# Interface changes in a minibinder for a Lysobacter LprI-like protein

The target is a lysozyme inhibitor LprI-like N-terminal domain-containing protein from an unclassified Lysobacter: MKLEPIWLLGLLLIAGRASAETAQAPTDQDVLRACAKEAHGSADPIGHNMRCLREARERIQRQLDDTYYRLNRNLPPAQREKLVASQVAWSRYYDAQTELTMARLQDMDSVTEYLRIRMMSFRLDELNAQNLITQLGSEGRK

The starting design is an 80-residue minibinder: MSYKEKAIEYTEKIVRLVRENGVKTSEAKQFLGLLFLFNELLEPDPDDDEEELEELFEIFMSISKKLEKRVEELIREQRQ

The predicted pose of the binder on its target:
Amino acid sequence: MKLEPIWLLGLLLIAGRASAETAQAPTDQDVLRACAKEAHGSADPIGHNMRCLREARERIQRQLDDTYYRLNRNLPPAQREKLVASQVAWSRYYDAQTELTMARLQDMDSVTEYLRIRMMSFRLDELNAQNLITQLGSEGRK
Amino acid sequence: MSYKEKAIEYTEKIVRLVRENGVKTSEAKQFLGLLFLFNELLEPDPDDDEEELEELFEIFMSISKKLEKRVEELIREQRQ
Repeated sequence: MKLEPIWLLGLLLIAGRASAETAQAPTDQDVLRACAKEAHGSADPIGHNMRCLREARERIQRQLDDTYYRLNRNLPPAQREKLVASQVAWSRYYDAQTELTMARLQDMDSVTEYLRIRMMSFRLDELNAQNLITQLGSEGRK
Repeated sequence: MSYKEKAIEYTEKIVRLVRENGVKTSEAKQFLGLLFLFNELLEPDPDDDEEELEELFEIFMSISKKLEKRVEELIREQRQ
């Protein structure tokens, strides 16, 4: 066996260990735990885990879209333009990172889905922080 | 030895089994990916308690033994 796929998995294990000490996005860790527990009780753990992760990614996508929409509607036009530019830049990063991951981890679809969930969870936290700024502003308070 | 260290050792055992027997199928890669995800479950979190970590480790071991068995079957199928 060539070193490429096994090396990449080993590198991911090391990277995962390094991230354990930081503040986490509760959504991605909660998803991973929930999907693992559901897969444990399943006759087909691999298939069940994959479906569970895909459904979670879709839920997080809806949360991200809703959060962005609310922020967009609540900003003055000049700030809205900056939000649009920020979201376009993030979407390009997300797509490029997904392509990189798929190229490096071929046939590890569940790992790709989890890493996508992690990116979305982090972005959701960023947008929630922007909404908090809006709510704390005296003129935007409701 | 921590649960994370035990899980890494077990995962490395399966990786060696796959590599030494030349298993290159998409299915074997899917199993390795799943083991990576279960190792992420055992990453320590300051808010986790010992009982939850032990439960997650037991889940890791239960599923990983099923996956190891499936990898052994793939090795036999590849050898004909």

The site is mostly helical. Target L32, A36, I46, V111 and Y114 offer nonpolar surface, alongside charged R33, K37 and loop residue D107. The binder meets it mainly with helices 2 and 3.

All structures and outcomes here are computed, with nothing measured in an experiment. Each mutant is compared with its parent, the best design so far.

## P44G/D45T

What happens when glycine and threonine enter where binder helix 2 runs into a loop?

Prediction: Computed binding goes up greatly, and this mutant becomes the parent. The old residues make no stable target contact, while both new ones graze target Q29. Binder L41 gains a backbone hydrogen bond to that glutamine, and binder D48 loses its salt bridge to target R33. The helix end may settle better, though neither change can be credited alone.

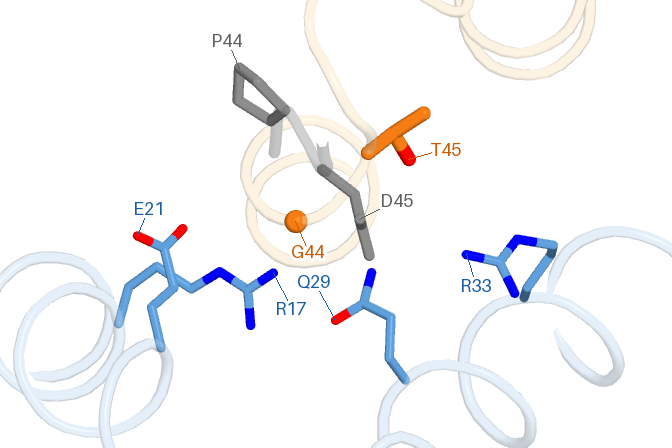
P44G/D45T near target R17, Q29 and R33, with the old binder overlaid on the new pose (old side chains gray, new orange, target blue). Here and below, any dashes link polar atoms that lie close in one sampled model; only those that persist from model to model count as bonds in the text.

## F38V/E52W

How does a smaller residue on helix 2 fare alongside tryptophan on helix 3?

Prediction: The mutant is predicted to bind far worse. Binder F38 rests on target A36, which valine fails to hold. Binder W52 lies against target R33 and K37 but cannot replace glutamate's salt bridges to them. Lost packing and lost charge pairing may both contribute.

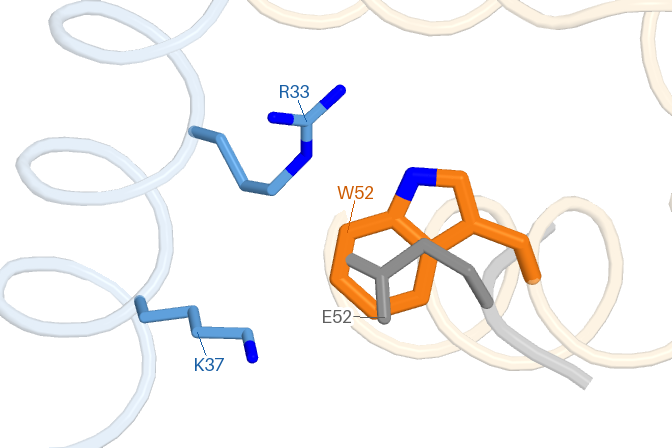
E52W beside target R33 and K37.

## E43T/I59V

What if binder positions 43 and 59 are both shortened?

Prediction: The calculation disfavors this pair. Binder E43 only brushes target R17, so threonine gives up little contact. On helix 3, binder I59 spans target K37 and H40, whereas valine, one carbon smaller, keeps only the histidine. That seems the likelier cost.

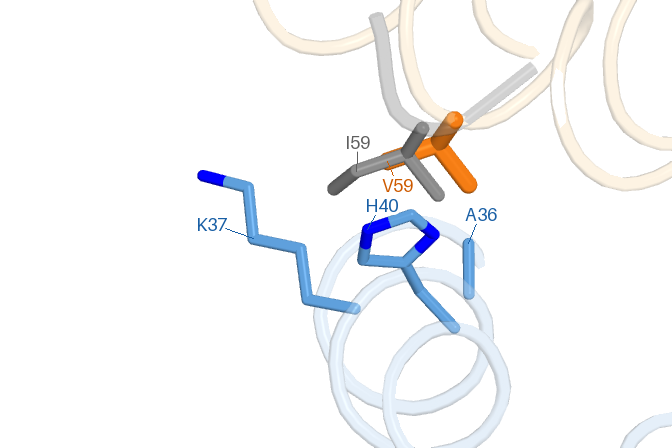
I59V with target A36, K37 and H40.

## G33L/G44Y

What follows when two glycines in binder helix 2 become bulky residues?

Prediction: Computed binding goes down sharply. In the parent, binder G33 lightly contacts target M108, S110 and V111, and binder G44 skims target R17 and Q29. The mutant cannot be placed reliably on the target, so crowding is only a plausible guess.

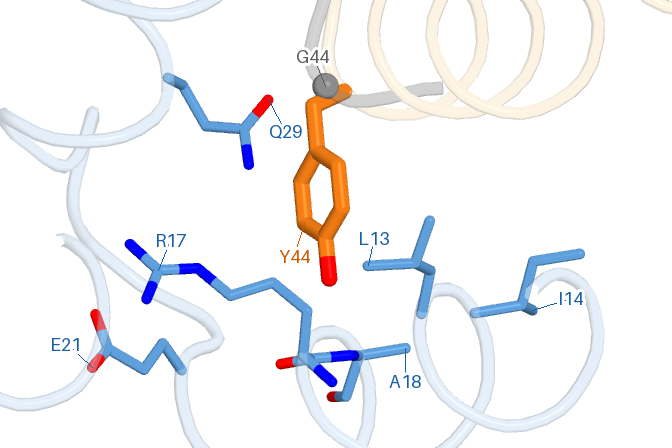
G44Y with target R17, E21 and Q29.

## L37S/I59Q

How does the site respond to polar residues at binder positions 37 and 59?

Prediction: Predicted binding is greatly reduced. Binder L37 nestles among target L32, S110, V111 and Y114, and serine retains only the first. Binder Q59 keeps target H40 but loses K37. Leaving a largely nonpolar pocket underfilled probably explains much of the drop.

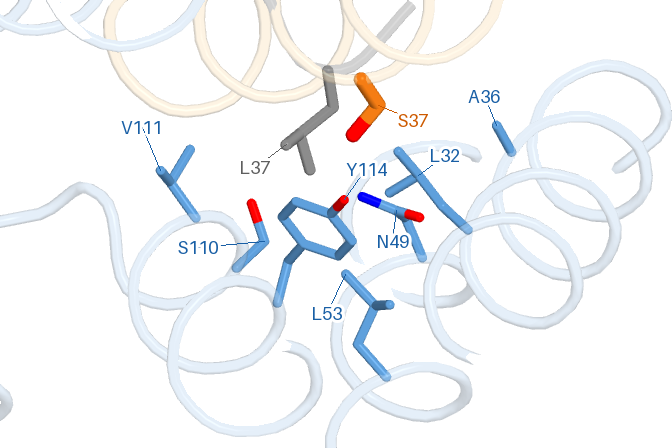
L37S among target L32, S110, V111 and Y114.

## R19Y/E40L

What comes of removing a charge from each of binder helices 1 and 2?

Prediction: This design is predicted to bind worse. Binder Y19 loses arginine's faint contact with target E4. Binder L40 exchanges salt bridges to target R17 and R118 for packing against target Y114. The contacts do not establish which change is responsible.

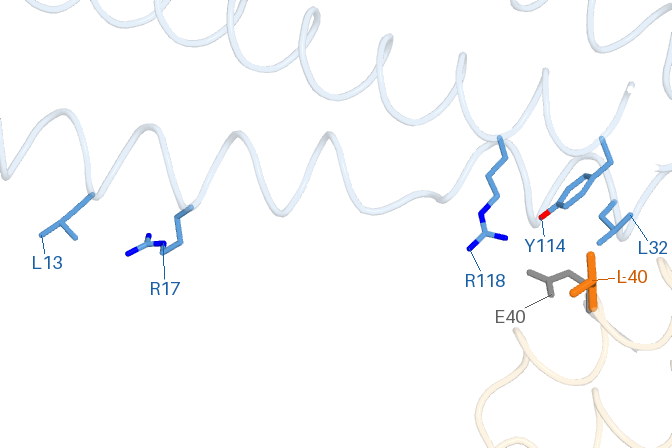
E40L near target R17, Y114 and R118.

## K29A/E55M

What if binder K29 on helix 2 and E55 on helix 3 turn nonpolar?

Prediction: Computed binding goes down. Binder A29 still meets target D107 but no longer reaches M108. Methionine lies against target K37 in place of a salt bridge, and binder E52 also loses its bridge to that lysine. Leaving this charge unpaired may be costly.

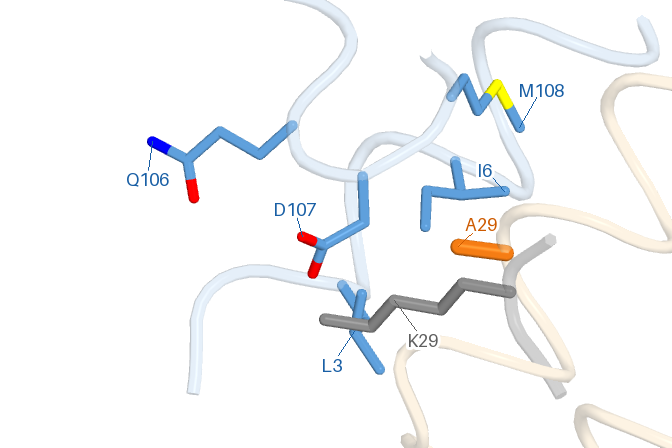
K29A beside target D107 and M108.

## G44Y/E52D

How does tyrosine at the end of helix 2 combine with a shorter acid on helix 3?

Prediction: The combination is disfavored by the calculation. Binder Y44 hydrogen-bonds to target Q24 and leans on Q29, but the pose shifts. Binder L41 loses its hydrogen bond, and binder E40 its bridge to target R118. Aspartate pairs with target R33 but misses K37. The new contacts apparently cannot make up for those lost.

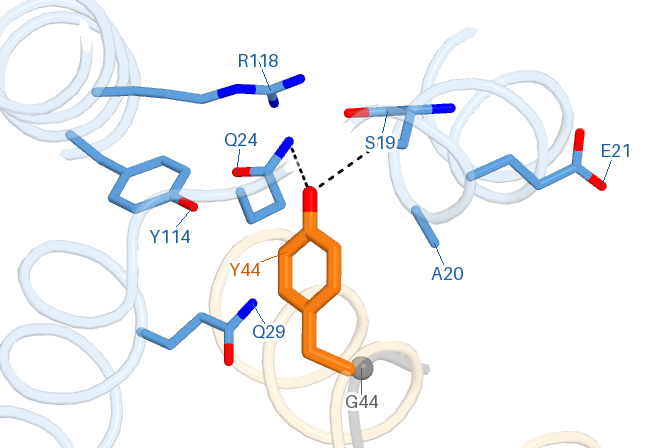
G44Y beside target Q24 and Q29.

## V15I/L37I

What does isoleucine do at binder positions 15 and 37?

Prediction: Predicted binding is reduced. Binder I15, on helix 1, picks up glancing contacts near the target's N-terminus. Binder I37 sits only loosely in the pocket that leucine fills, and loses target Y114. The two residues are isomers, which suggests that the position of the branch matters here.

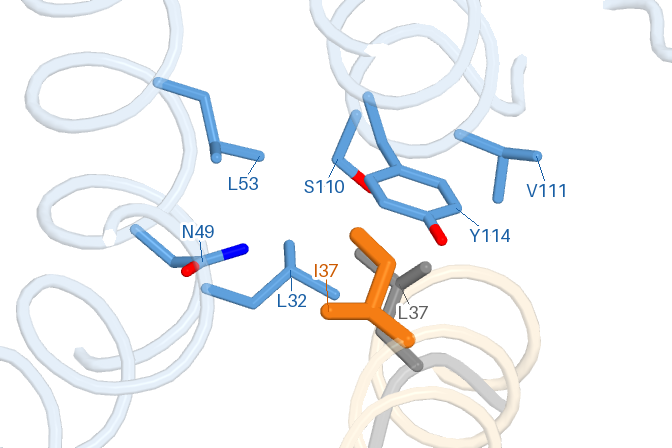
L37I among target L32, N49, L53, V111 and Y114.

## L32F/F38V

What if binder helix 2 gains one phenylalanine and gives up another?

Prediction: Computed binding falls. Binder F32 stays peripheral, grazing target I6 and M108, while valine scarcely reaches target A36. As in the earlier F38V mutant, binder E40 loses its bridge to target R118 and binder L41 its hydrogen bond, hinting that valine is the shared problem.

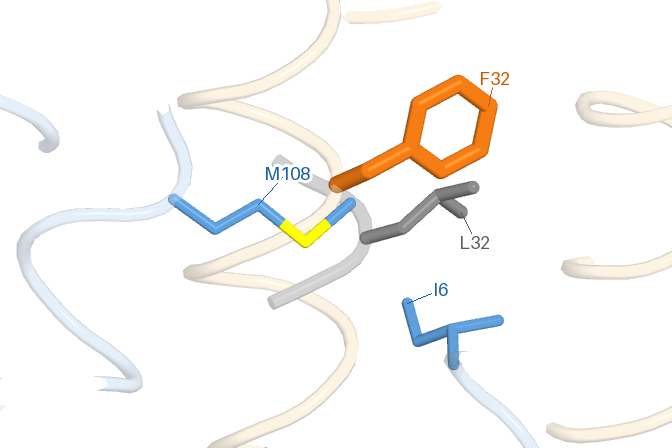
L32F near target I6 and M108.

## E52S/I63F

How does binder helix 3 fare with serine at 52 and a ring at 63?

Prediction: The mutant is predicted to bind worse. Phenylalanine sits more firmly on target H40 and P45 than isoleucine does. Serine, however, forfeits the salt bridges to target R33 and K37, and binder L41 loses its hydrogen bond. These polar losses may outweigh the added packing.

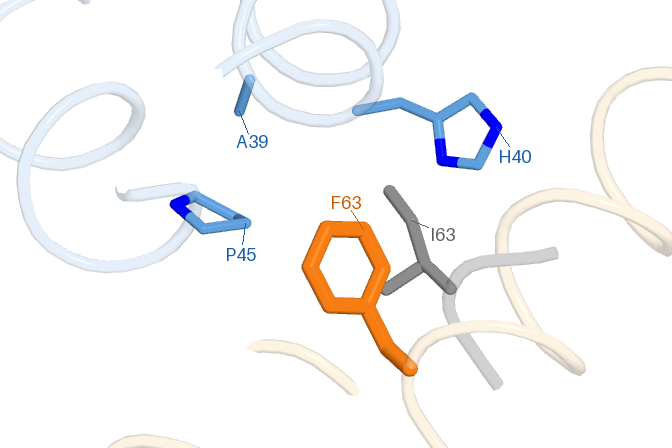
I63F with target A39, H40 and P45.

## S26H/F36M

What do histidine and methionine bring to binder helix 2?

Prediction: Predicted binding is essentially unchanged, and the parent stays. Histidine preserves serine's hydrogen bond and packing with target D107. Methionine rests on target M108, whereas phenylalanine meets target G10 and L13, perhaps an even trade of nonpolar contacts.

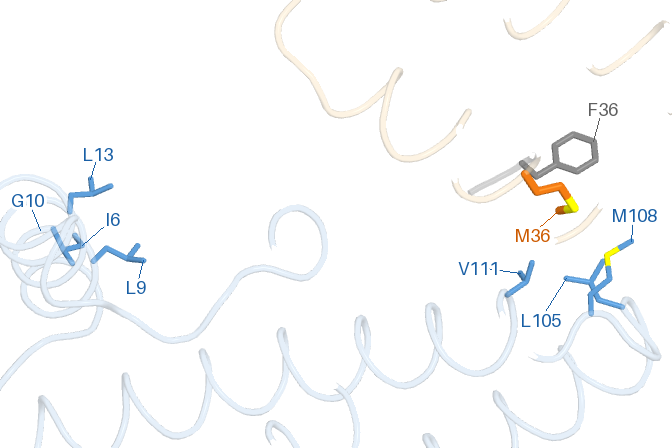
F36M near target G10, L13 and M108.

## S26K/E40K

What happens with lysines at binder positions 26 and 40?

Prediction: Predicted binding is improved, and both changes pass into the new parent. Binder K26 lies against target D107 without serine's hydrogen bond, though their opposite charges may attract. Binder K40 gives up the bridges to target R17 and R118 and brushes target Q29, L32 and Y114, while binder I63 gains packing with target A39. Those bridges thus appear dispensable, but the contacts do not clearly explain the gain.

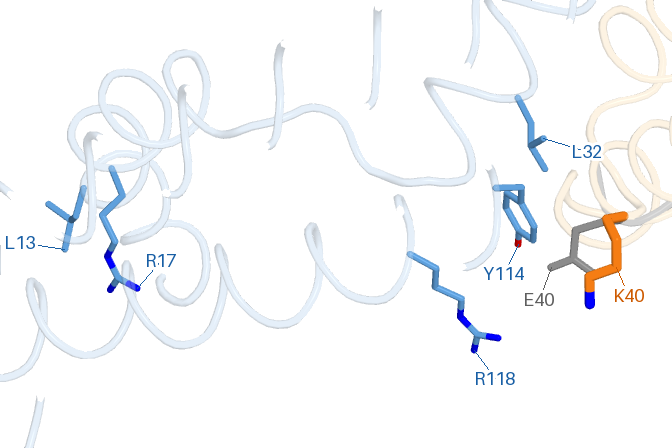
E40K with target R17, L32, Y114 and R118.

## F36I/E55M

How does isoleucine on helix 2 pair with methionine on helix 3?

Prediction: The calculation disfavors the mutant. Binder I36 keeps target V111 and adds L12. Binder M55 again replaces the salt bridge to target K37 with simple packing, and binder I59 loses that lysine too. Both E55M mutants fall behind, suggesting a preference for the acid, although neither isolates it.

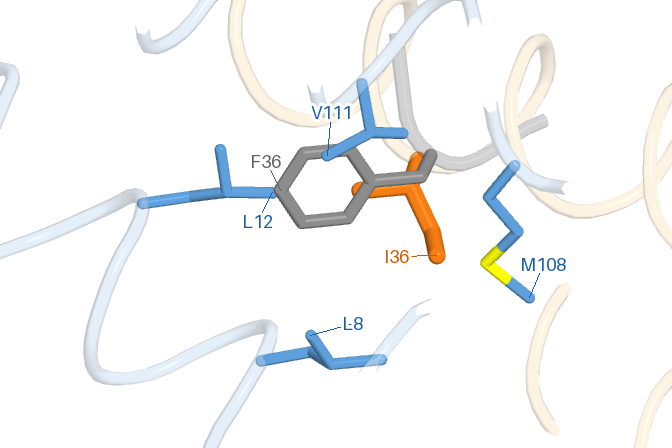
F36I near target L12 and V111, with the old binder overlaid on the new pose.

## L37Y/F38S

What if neighboring binder positions 37 and 38 both carry hydroxyl groups?

Prediction: Computed binding drops steeply. Tyrosine hydrogen-bonds to target N49 and the backbone of target L32, but abandons leucine's contacts with target S110, V111 and Y114. Serine loses target A36. The new hydrogen bonds seem a poor substitute for the original nonpolar fit.

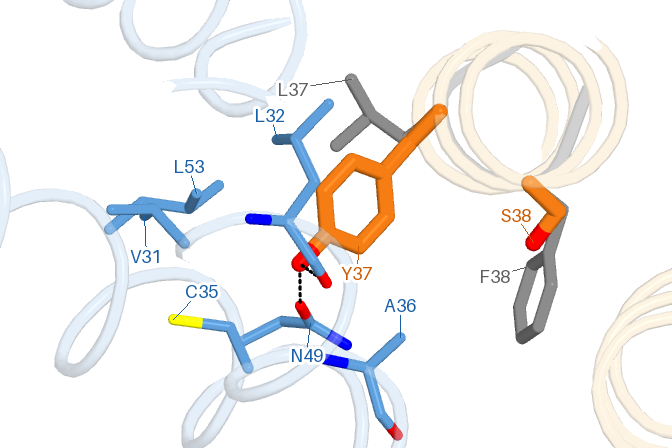
L37Y/F38S with target L32, A36, N49 and L53, the old binder overlaid on the new pose.

## V18I/F38L

What results from isoleucine on binder helix 1 and leucine at position 38?

Prediction: This mutant is predicted to bind better, and both changes are kept. Neither residue at binder position 18 makes a lasting target contact. Leucine maintains the packing on target A36, which binder I59 now joins, although binder E52 loses its bridge to target K37. Leucine may offer the reach that valine and serine lack with less bulk than phenylalanine, but V18I could also help from within the binder.

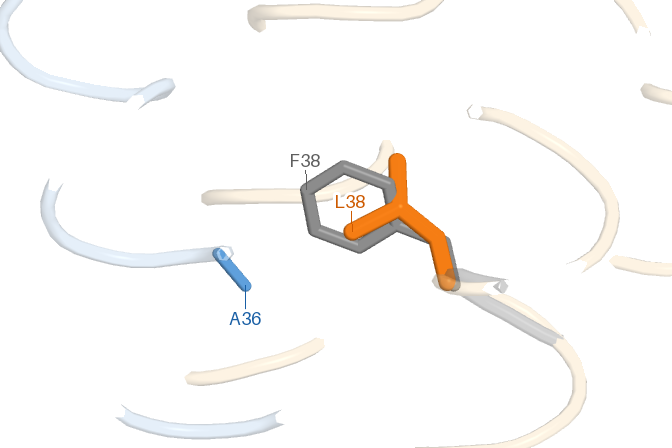
F38L beside target A36, with the old binder overlaid on the new pose.

## What does this target want from a binder?

The best design carries V18I/S26K/F38L/E40K/P44G/D45T and is predicted to bind far better than the start, with a confidently modelled interface.

Its sequence is: MSYKEKAIEYTEKIVRLIRENGVKTKEAKQFLGLLFLLNKLLEGTPDDDEEELEELFEIFMSISKKLEKRVEELIREQRQ

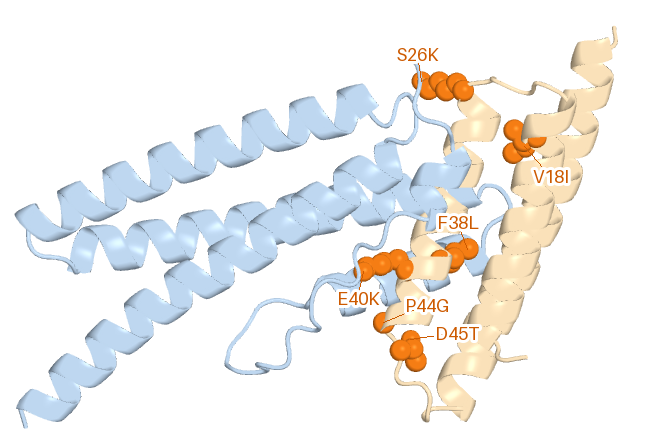
The final complex, with the target pale blue, the binder pale orange and side chains that differ from the start as orange spheres.

The predictions favor a nonpolar face on binder helix 2: leucine at 37 among target L32, S110, V111 and Y114, and leucine at 38 on target A36. Binder F31 and L34 cover target I46, and binder L41 meets target Q29, L32 and R33, though these three are never varied. Glycine and threonine are favored at 44 and 45, as are lysines at 26 and 29 beside target D107 and at 40 beside target Y114.

On binder helix 3, the predictions favor glutamates at 52 and 55, facing target R33 and K37, and isoleucine at 59 against target A36 and H40.

Because every mutant pairs two changes, single-position preferences remain inferences. The calculation disfavors designs that add bulk at binder glycines 33 and 44, reshape L37, shrink position 38 to valine or serine, or remove either of those helix 3 glutamates.